User: The target is a cupin from Alphaproteobacteria, and the binder is a 124-residue nanobody.

Target sequence: MTVFNYDSEQGHGVAISSPNIKGHIVVLPEKGDATDWHKYGAGETYVVTAMTRFPFRREVRREDGTVEVEEYDLAAGSTIKRSGPFEHRVINLSDETVVFGKRS

Starting design: QVQLQESGGGLVQPGGSLRLSCAASGFTVSTSYLSWVRQAPGEGREWVSGITWYTGSKDYADSVKGRFTIARDNVKNTLYLLMDSLKSDDTAVYYCAKPAIRRNGNPPRGGDSWGQGTQVTVSS

Co-folded model of the target and the binder:
Amino acid sequence: MTVFNYDSEQGHGVAISSPNIKGHIVVLPEKGDATDWHKYGAGETYVVTAMTRFPFRREVRREDGTVEVEEYDLAAGSTIKRSGPFEHRVINLSDETVVFGKRS
Amino acid sequence: QVQLQESGGGLVQPGGSLRLSCAASGFTVSTSYLSWVRQAPGEGREWVSGITWYTGSKDYADSVKGRFTIARDNVKNTLYLLMDSLKSDDTAVYYCAKPAIRRNGNPPRGGDSWGQGTQVTVSS
């Protein structure tokens, strides 16, 4: 089991992976906690599963450096499929701890 | 109504410094992503720097990293761009911008919002 910590100036999250599980579980404990900026390449596809209610902001960085903003409020059990290429981060908009999974 | 008003531009010599300001009103600033975008004569717009207001997390274009600093004043709802070590290539009109927010996968209601811009000229 590998634990990764996301750090930012205003908060942090934890990513958890295991050799026996394809993907990651991400925990963003407090409002404003965010993943690090991270990239997905062309053809890279993954599924996000909300394990708790998941109100979040997604900030997507384009090649020219501009940032597009998306906001969602997913019910627990909801899924989203995404494909690269992009660089993005995900920010907890909830007053509660948010947990979601990513699987390739 | 979204209002973004830039100020602080001017003429400076290479190596000089300027501080740009953007007064923001007419929207909930605390939940916004705000950015600086510049446009040189005859060129397209170039993103310079941005900030997620709530978290204070900052981003910079590679061309300005280490020279420019984005900052916010939560009391005055004012965005700043501190520009150091200015070069002639930094000559442009600088705009404060608020991107449209896409919600639940839907197309955004309306487009991005921009200020009027402030001119920065770097020449010897």

How does the starting design sit on the target?

Model: It lies mainly against the target's strands. All structures and binding outcomes here are computed, and none has been measured. Numbering is sequential along each chain, with no antibody scheme applied.

In the binder's CDR3, Arg102 and Asn104 pair with the target backbone along Val69 to Glu71. Binder Pro99 and Ile101 rest on target Val69, and binder Arg103 forms a salt bridge with target Glu71. CDR1 meets target Arg57 and Val67, while CDR2 reaches target Lys31, Gly32, Trp37, Glu59, Arg61 and Arg89. Framework Trp47 covers target Gly65 and Thr66.

User: Take the best design so far as the reference. How does p.Thr31Glu/p.Pro99Val stack up against it?

Model: Ahead of it on predicted binding, so both mutations enter the reference. Binder position 31 keeps its backbone hydrogen bond to target Arg57, and valine rests on target Val69 as proline does. Binder Asn104 loses a hydrogen bond to the backbone of target Asp73. Glutamate may suit the nearby positive arginine, but this trial cannot divide the credit.

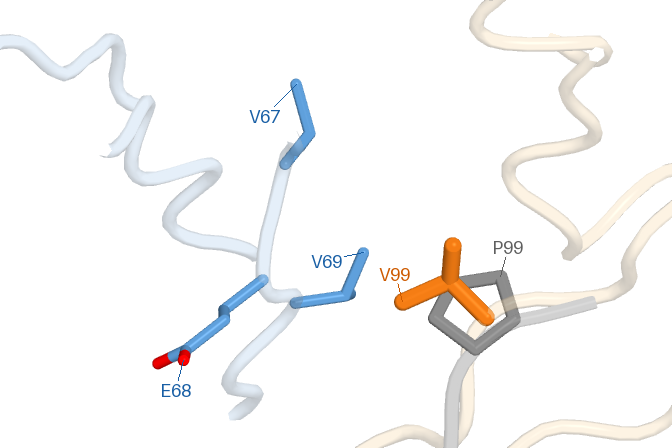
The p.Pro99Val site, with the old side chain gray, the new one orange and target Val67, Glu68 and Val69 blue. Here and below, any dashes link polar atoms that lie close in one sampled model; the text goes by what most predictions agree on, which may be fewer bonds.

User: Categorise p.Ser32Glu/p.Arg102Leu: affinity-enhancing, affinity-reducing or affinity-neutral.

Model: Strongly affinity-reducing, as predicted. In the reference, binder Ser32 grazes target Arg57, while binder Arg102 pairs with the target backbone and lies against target Glu70. The variant has no reliable pose, so its contacts are unknown and neither mutation can be blamed alone.

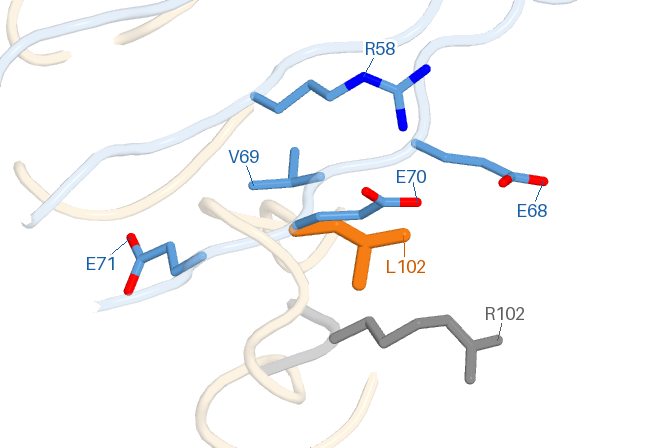
The p.Arg102Leu mutation laid onto the reference pose, near target Val69, Glu70 and Glu71.

User: True or false: p.Ser57Glu/p.Arg102Ile/p.Gly105Glu strengthens binding.

Model: False; predicted binding gets far weaker. Binder Ser57 in CDR2 ordinarily hydrogen-bonds to target Arg89, and binder Gly105 in CDR3 brushes target Tyr72. The variant cannot be placed with confidence. Adding two acids while removing an arginine may be unfavourable beside the target's acidic strand.

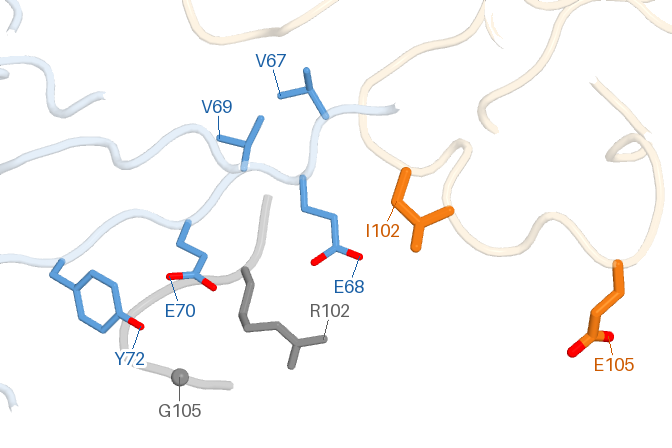
An overlay of p.Arg102Ile/p.Gly105Glu on the reference pose, with target Glu68, Glu70 and Tyr72.

User: Predict the effect of p.Arg102Asn on complex formation.

Model: It is predicted to be heavily disfavoured, with no dependable pose. Asparagine could in principle keep the backbone hydrogen bonds to target Val69 and Glu71. The loss therefore points to the arginine side chain, whose length and positive charge probably suit target Glu70.

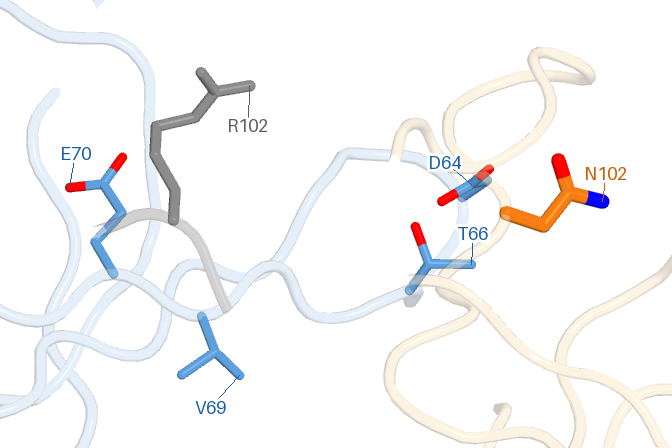
The p.Arg102Asn mutation on the reference pose, with target Asp64, Thr66, Val69 and Glu70.

User: How does p.Tyr33Ile/p.Arg103Asn compare with the reference?

Model: Far behind it on modelled binding. Binder Tyr33 in CDR1 spreads over target Glu59, Val67 and Val69, and binder Arg103 pairs with target Glu71. The new arrangement is uncertain, but isoleucine offers less surface and asparagine cannot form a salt bridge, so either could contribute.

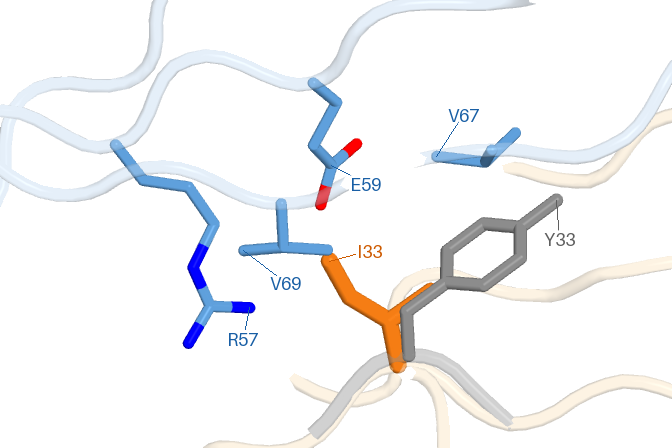
The p.Tyr33Ile mutation on the reference pose, among target Arg57, Glu59, Val67 and Val69.

User: Which affinity category fits p.Glu31Ser?

Model: Affinity-reducing, by prediction. Binder Glu31 bonds to target Arg57 through its backbone, which serine could also do, yet the variant finds no convincing pose. Lost attraction between the two charged side chains is a plausible reason.

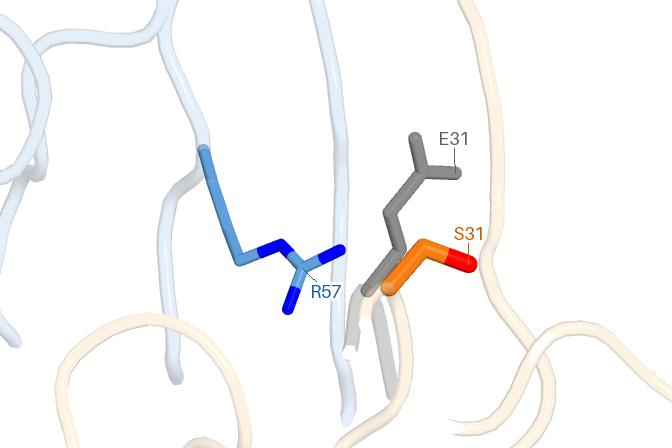
The p.Glu31Ser site beside target Arg57.

User: True or false: p.Asn104Ala tightens binding.

Model: False; binding is expected to weaken. In the reference, binder Asn104 shares a backbone hydrogen bond with target Glu71. Alanine has the same backbone groups and the variant's placement is unreliable, so the contacts do not explain the drop.

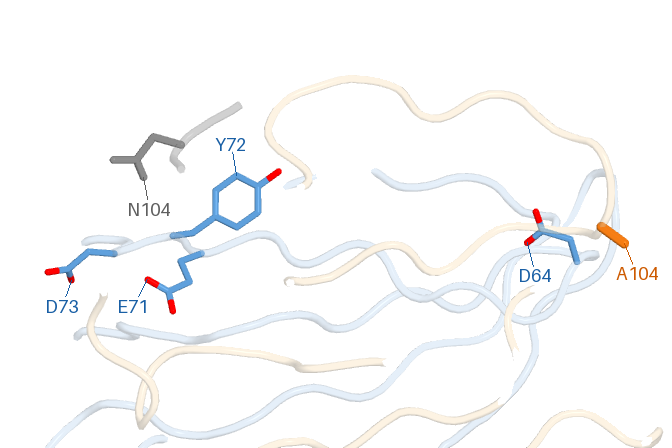
The p.Asn104Ala mutation on the reference pose, near target Glu71, Tyr72 and Asp73.

User: What does p.Tyr33Phe do to complex formation?

Model: It is predicted to leave it about unchanged, and the reference stays. The pose differs, however. Binder Tyr33 lies on target Glu59, Val67 and Val69, whereas phenylalanine meets the target's Ile25, Met51 and Val99. Without its hydroxyl the ring may prefer that greasier patch, so the tie does not show that the two are interchangeable at the original site.

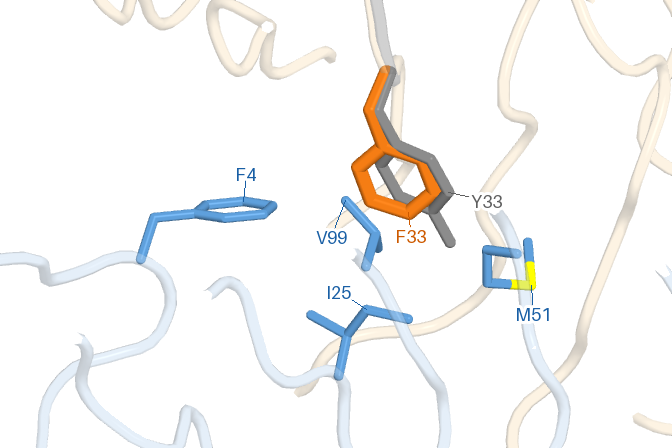
The p.Tyr33Phe site with the old binder laid onto the new pose, near target Phe4, Ile25, Met51 and Val99.

User: Where does p.Tyr54Glu/p.Val99Tyr stand against the reference?

Model: Far behind on predicted binding, without a trustworthy pose. Binder Tyr54 in CDR2 leans on the target loop at Lys31 and Gly32, and binder Val99 touches target Val69. Glutamate gives up the ring's flat surface, while tyrosine at 99 may be too bulky.

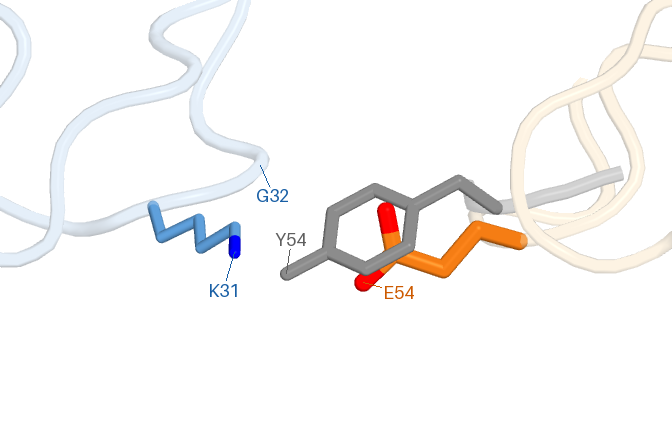
The p.Tyr54Glu mutation on the reference pose, beside target Lys31 and Gly32.

User: Is p.Glu31Thr affinity-enhancing, reducing or neutral?

Model: It is computed to be affinity-reducing, and the pose becomes uncertain. Threonine makes the same backbone bond to target Arg57 in the starting design. This reversion isolates a benefit of binder Glu31 and, like the serine trial, suggests that its charge matters.

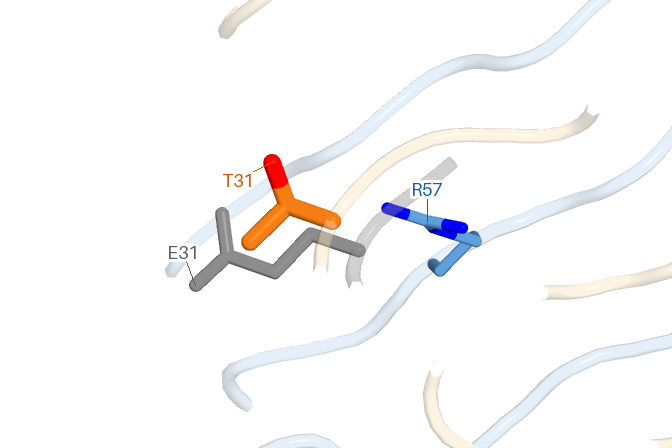
The p.Glu31Thr site beside target Arg57.

User: True or false: p.Arg102Ile alone strengthens binding.

Model: False; modelled binding gets much weaker, and no clear pose emerges. Isoleucine generally suits strands, but it cannot offer target Glu70 a long, positive side chain. With both a polar and a hydrophobic substitute losing on their own, arginine itself seems important.

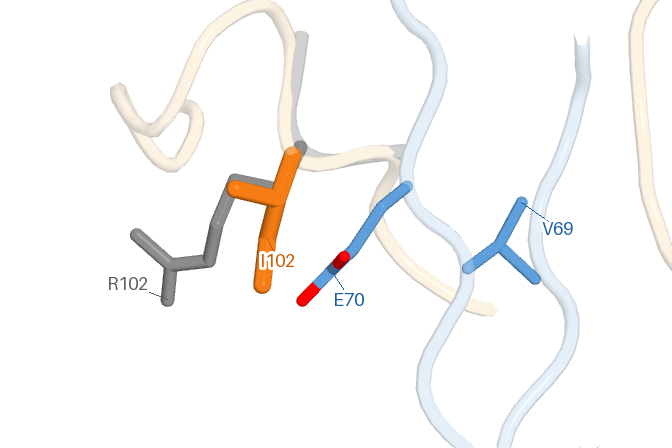
The p.Arg102Ile site with target Val69 and Glu70.

User: Predict how p.Tyr54Thr/p.Ser57Trp/p.Gly105Lys affects complex formation.

Model: It is predicted to be strongly disfavoured. The mutations shrink the side chain on target Lys31 and Gly32, replace a small hydrogen-bonding partner of target Arg89 with a large ring, and add a long chain near target Tyr72. Lost packing or crowding could be responsible, but the new contacts are unresolved.

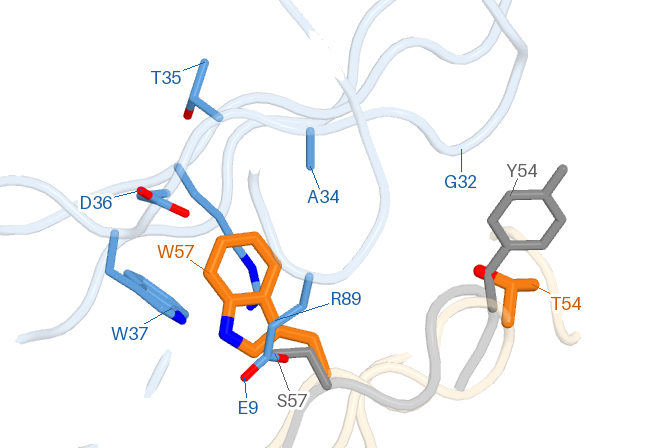
An overlay of p.Tyr54Thr/p.Ser57Trp on the reference pose, with target Gly32, Trp37 and Arg89.

User: How does p.Ser32Asn/p.Tyr54Ala stack up?

Model: Behind the reference on expected binding, with its placement in doubt. Binder Ser32 only skims target Arg57, whereas binder Tyr54 covers target Lys31 and Gly32. Alanine probably leaves that loop less covered, although the asparagine may also contribute.

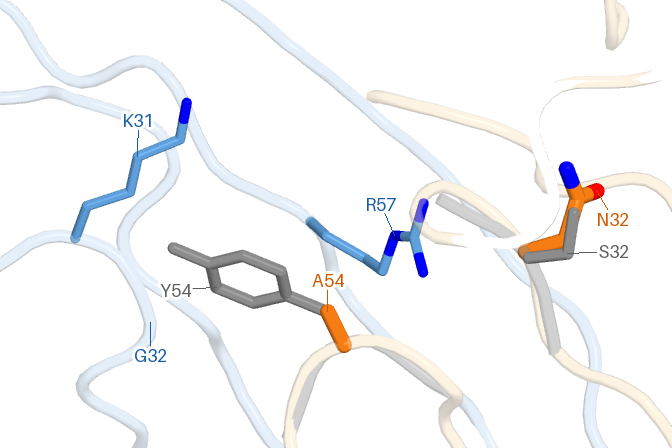
An overlay of p.Ser32Asn/p.Tyr54Ala on the reference pose, with target Lys31, Gly32 and Arg57.

User: Categorise p.Thr52Asn/p.Tyr54Gln by its effect on affinity.

Model: Sharply affinity-reducing in the prediction. Binder Thr52 in CDR2 hydrogen-bonds to target Glu59 and Arg89. Asparagine positions its polar groups differently, and glutamine removes the ring from the target loop. Either might disturb the fit, and there is no firm pose to distinguish them.

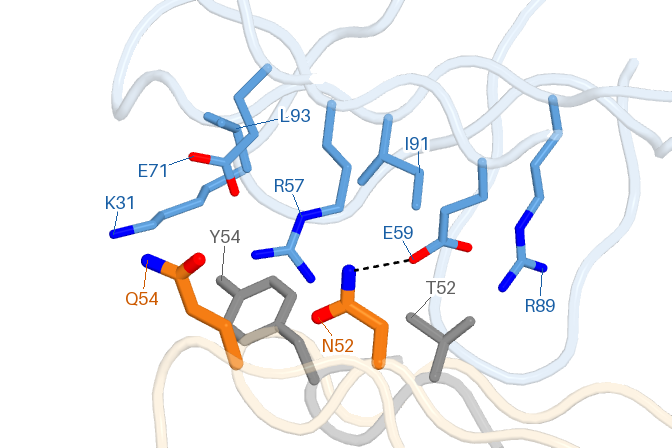
The p.Thr52Asn/p.Tyr54Gln sites with target Lys31, Glu59, Arg89 and Ile91.

User: True or false: p.Tyr54Asp/p.Ile101Phe improves binding.

Model: False; predicted binding falls steeply. Binder Ile101 fits against target Val69 and Glu71, where a rigid phenyl ring may crowd the paired strands. Aspartate also removes the aromatic surface at binder position 54. The variant has no credible pose to confirm either explanation.

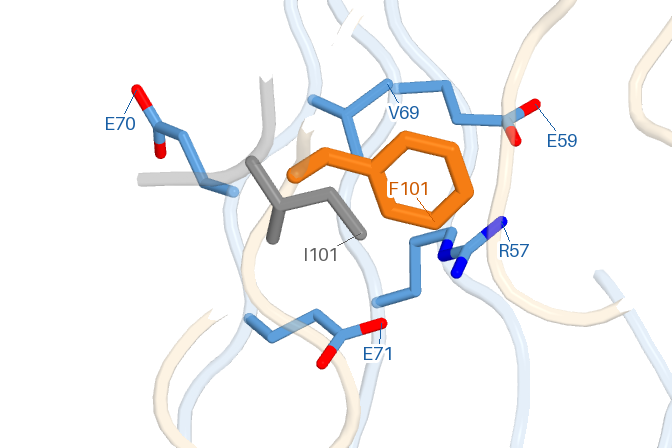
The p.Ile101Phe mutation on the reference pose, near target Arg57, Glu59, Val69 and Glu71.

User: What is the outlook for complex formation with p.Ser32Glu/p.Trp53Gly/p.Val99Pro?

Model: It is predicted to be strongly favoured, and all three mutations enter the reference. Binder Glu32 turns a glancing contact with target Arg57 into a salt bridge. In CDR2, Trp53 has no steady partner, and its glycine replacement just reaches target Glu59. Proline keeps valine's contact with target Val69.

Nearby, binder Tyr54 gains contact with target Leu93, and binder Thr55 gains a hydrogen bond to target Arg89. Binder Thr52 loses its bond to that arginine and its packing on target Glu59, and binder Asp59 loses its bond to target Trp37. The salt bridge and reduced bulk may both help, but neither is isolated. The earlier loss with p.Ser32Glu may thus reflect its companion, p.Arg102Leu.

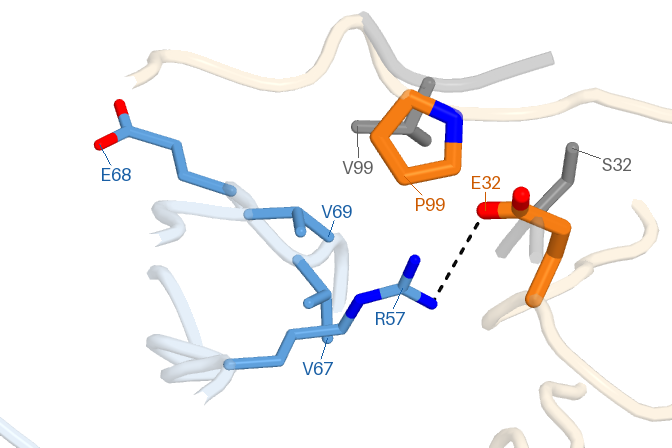
The p.Ser32Glu/p.Val99Pro sites with target Arg57, Val67, Glu68 and Val69.

User: How does p.Ser57Gln/p.Ile101Asp/p.Arg102Asp fare against this reference?

Model: Far behind it on computed binding, with no secure pose. Binder Ser57 now lacks a steady contact, but binder Ile101 and Arg102 still lie along target Val69 to Glu71. Two aspartates there would probably sacrifice packing and repel target Glu70 and Glu71.

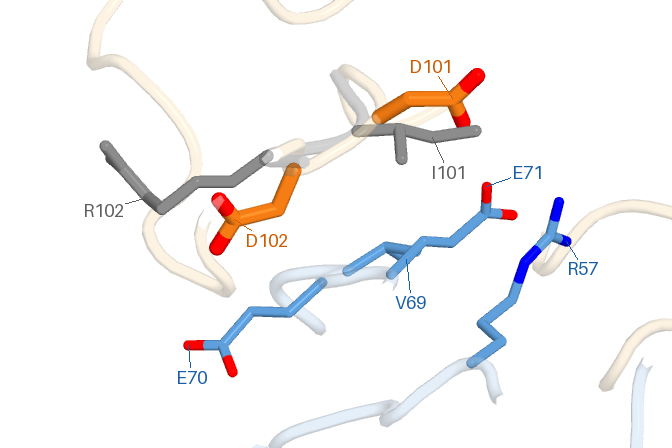
An overlay of p.Ile101Asp/p.Arg102Asp on the reference pose, with target Val69, Glu70 and Glu71.

User: Which affinity category does p.Thr55Leu/p.Arg103Gly fall into?

Model: Affinity-reducing, by a large predicted margin. Binder Thr55 touches target Gln10 and hydrogen-bonds to target Arg89, while binder Arg103 bridges to target Glu71. The variant's pose is unclear, but neither replacement can supply those polar side-chain interactions, and glycine may also loosen CDR3.

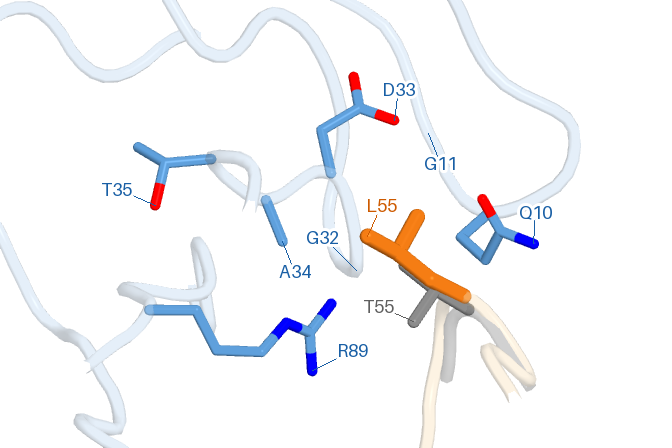
The p.Thr55Leu mutation on the reference pose, near target Gln10, Gly32 and Arg89.

User: True or false: p.Gly53Ser strengthens binding.

Model: True, predicted binding improves, and serine joins the reference. Where glycine hardly reaches target Glu59, binder Ser53 hydrogen-bonds to it through both backbone and side chain. A small hydroxyl donor seems well suited to that carboxylate, even though binder Thr55 loses contact with target Gln10.

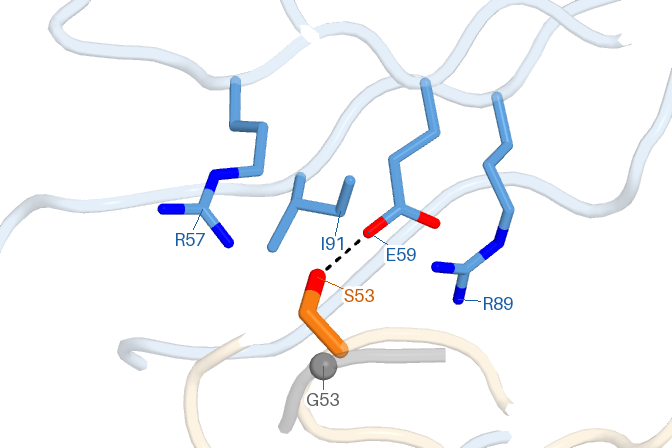
The p.Gly53Ser site with target Arg57, Glu59, Arg89 and Ile91.

User: Which design ranks best overall?

Model: The current reference, whose predicted binding is far better than the start's and whose interface is modelled with confidence. It differs from the start by p.Thr31Glu/p.Ser32Glu/p.Trp53Ser, with binder position 99 back at proline.

Final design: QVQLQESGGGLVQPGGSLRLSCAASGFTVSEEYLSWVRQAPGEGREWVSGITSYTGSKDYADSVKGRFTIARDNVKNTLYLLMDSLKSDDTAVYYCAKPAIRRNGNPPRGGDSWGQGTQVTVSS

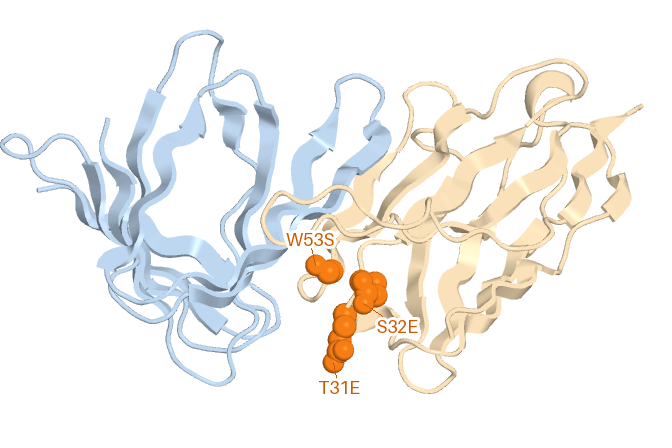
The whole final complex, with the target pale blue, the binder pale orange and side chains that differ from the start as orange spheres.

User: What does this target want from a binder?

Model: The predictions favour a CDR3 that pairs with the target backbone from Val69 to Glu71. Binder Pro99 and Ile101 cover target Val69, binder Arg102 and Arg103 meet target Glu70 and Glu71, and asparagine is preferred to alanine at binder position 104.

In CDR1, they favour glutamates at 31 and 32 near target Arg57, with binder Tyr33 over target Glu59 and Val67. In CDR2, they favour a small hydrogen-bond donor at 53 for target Glu59, tyrosine at 54 against target Lys31, Gly32 and Ile91, and threonines at 52 and 55 beside target Arg89. Binder Trp47 and the salt bridge from binder Asp59 to target Arg61 complete the interface, though neither binder residue is varied.

The clearest things to avoid are replacing binder Arg102 and removing the charge at binder position 31. Acids or larger rings in CDR3, and the loss of binder Tyr54 or Arg103, also accompany weaker predicted binding, although that evidence comes only from combined mutations.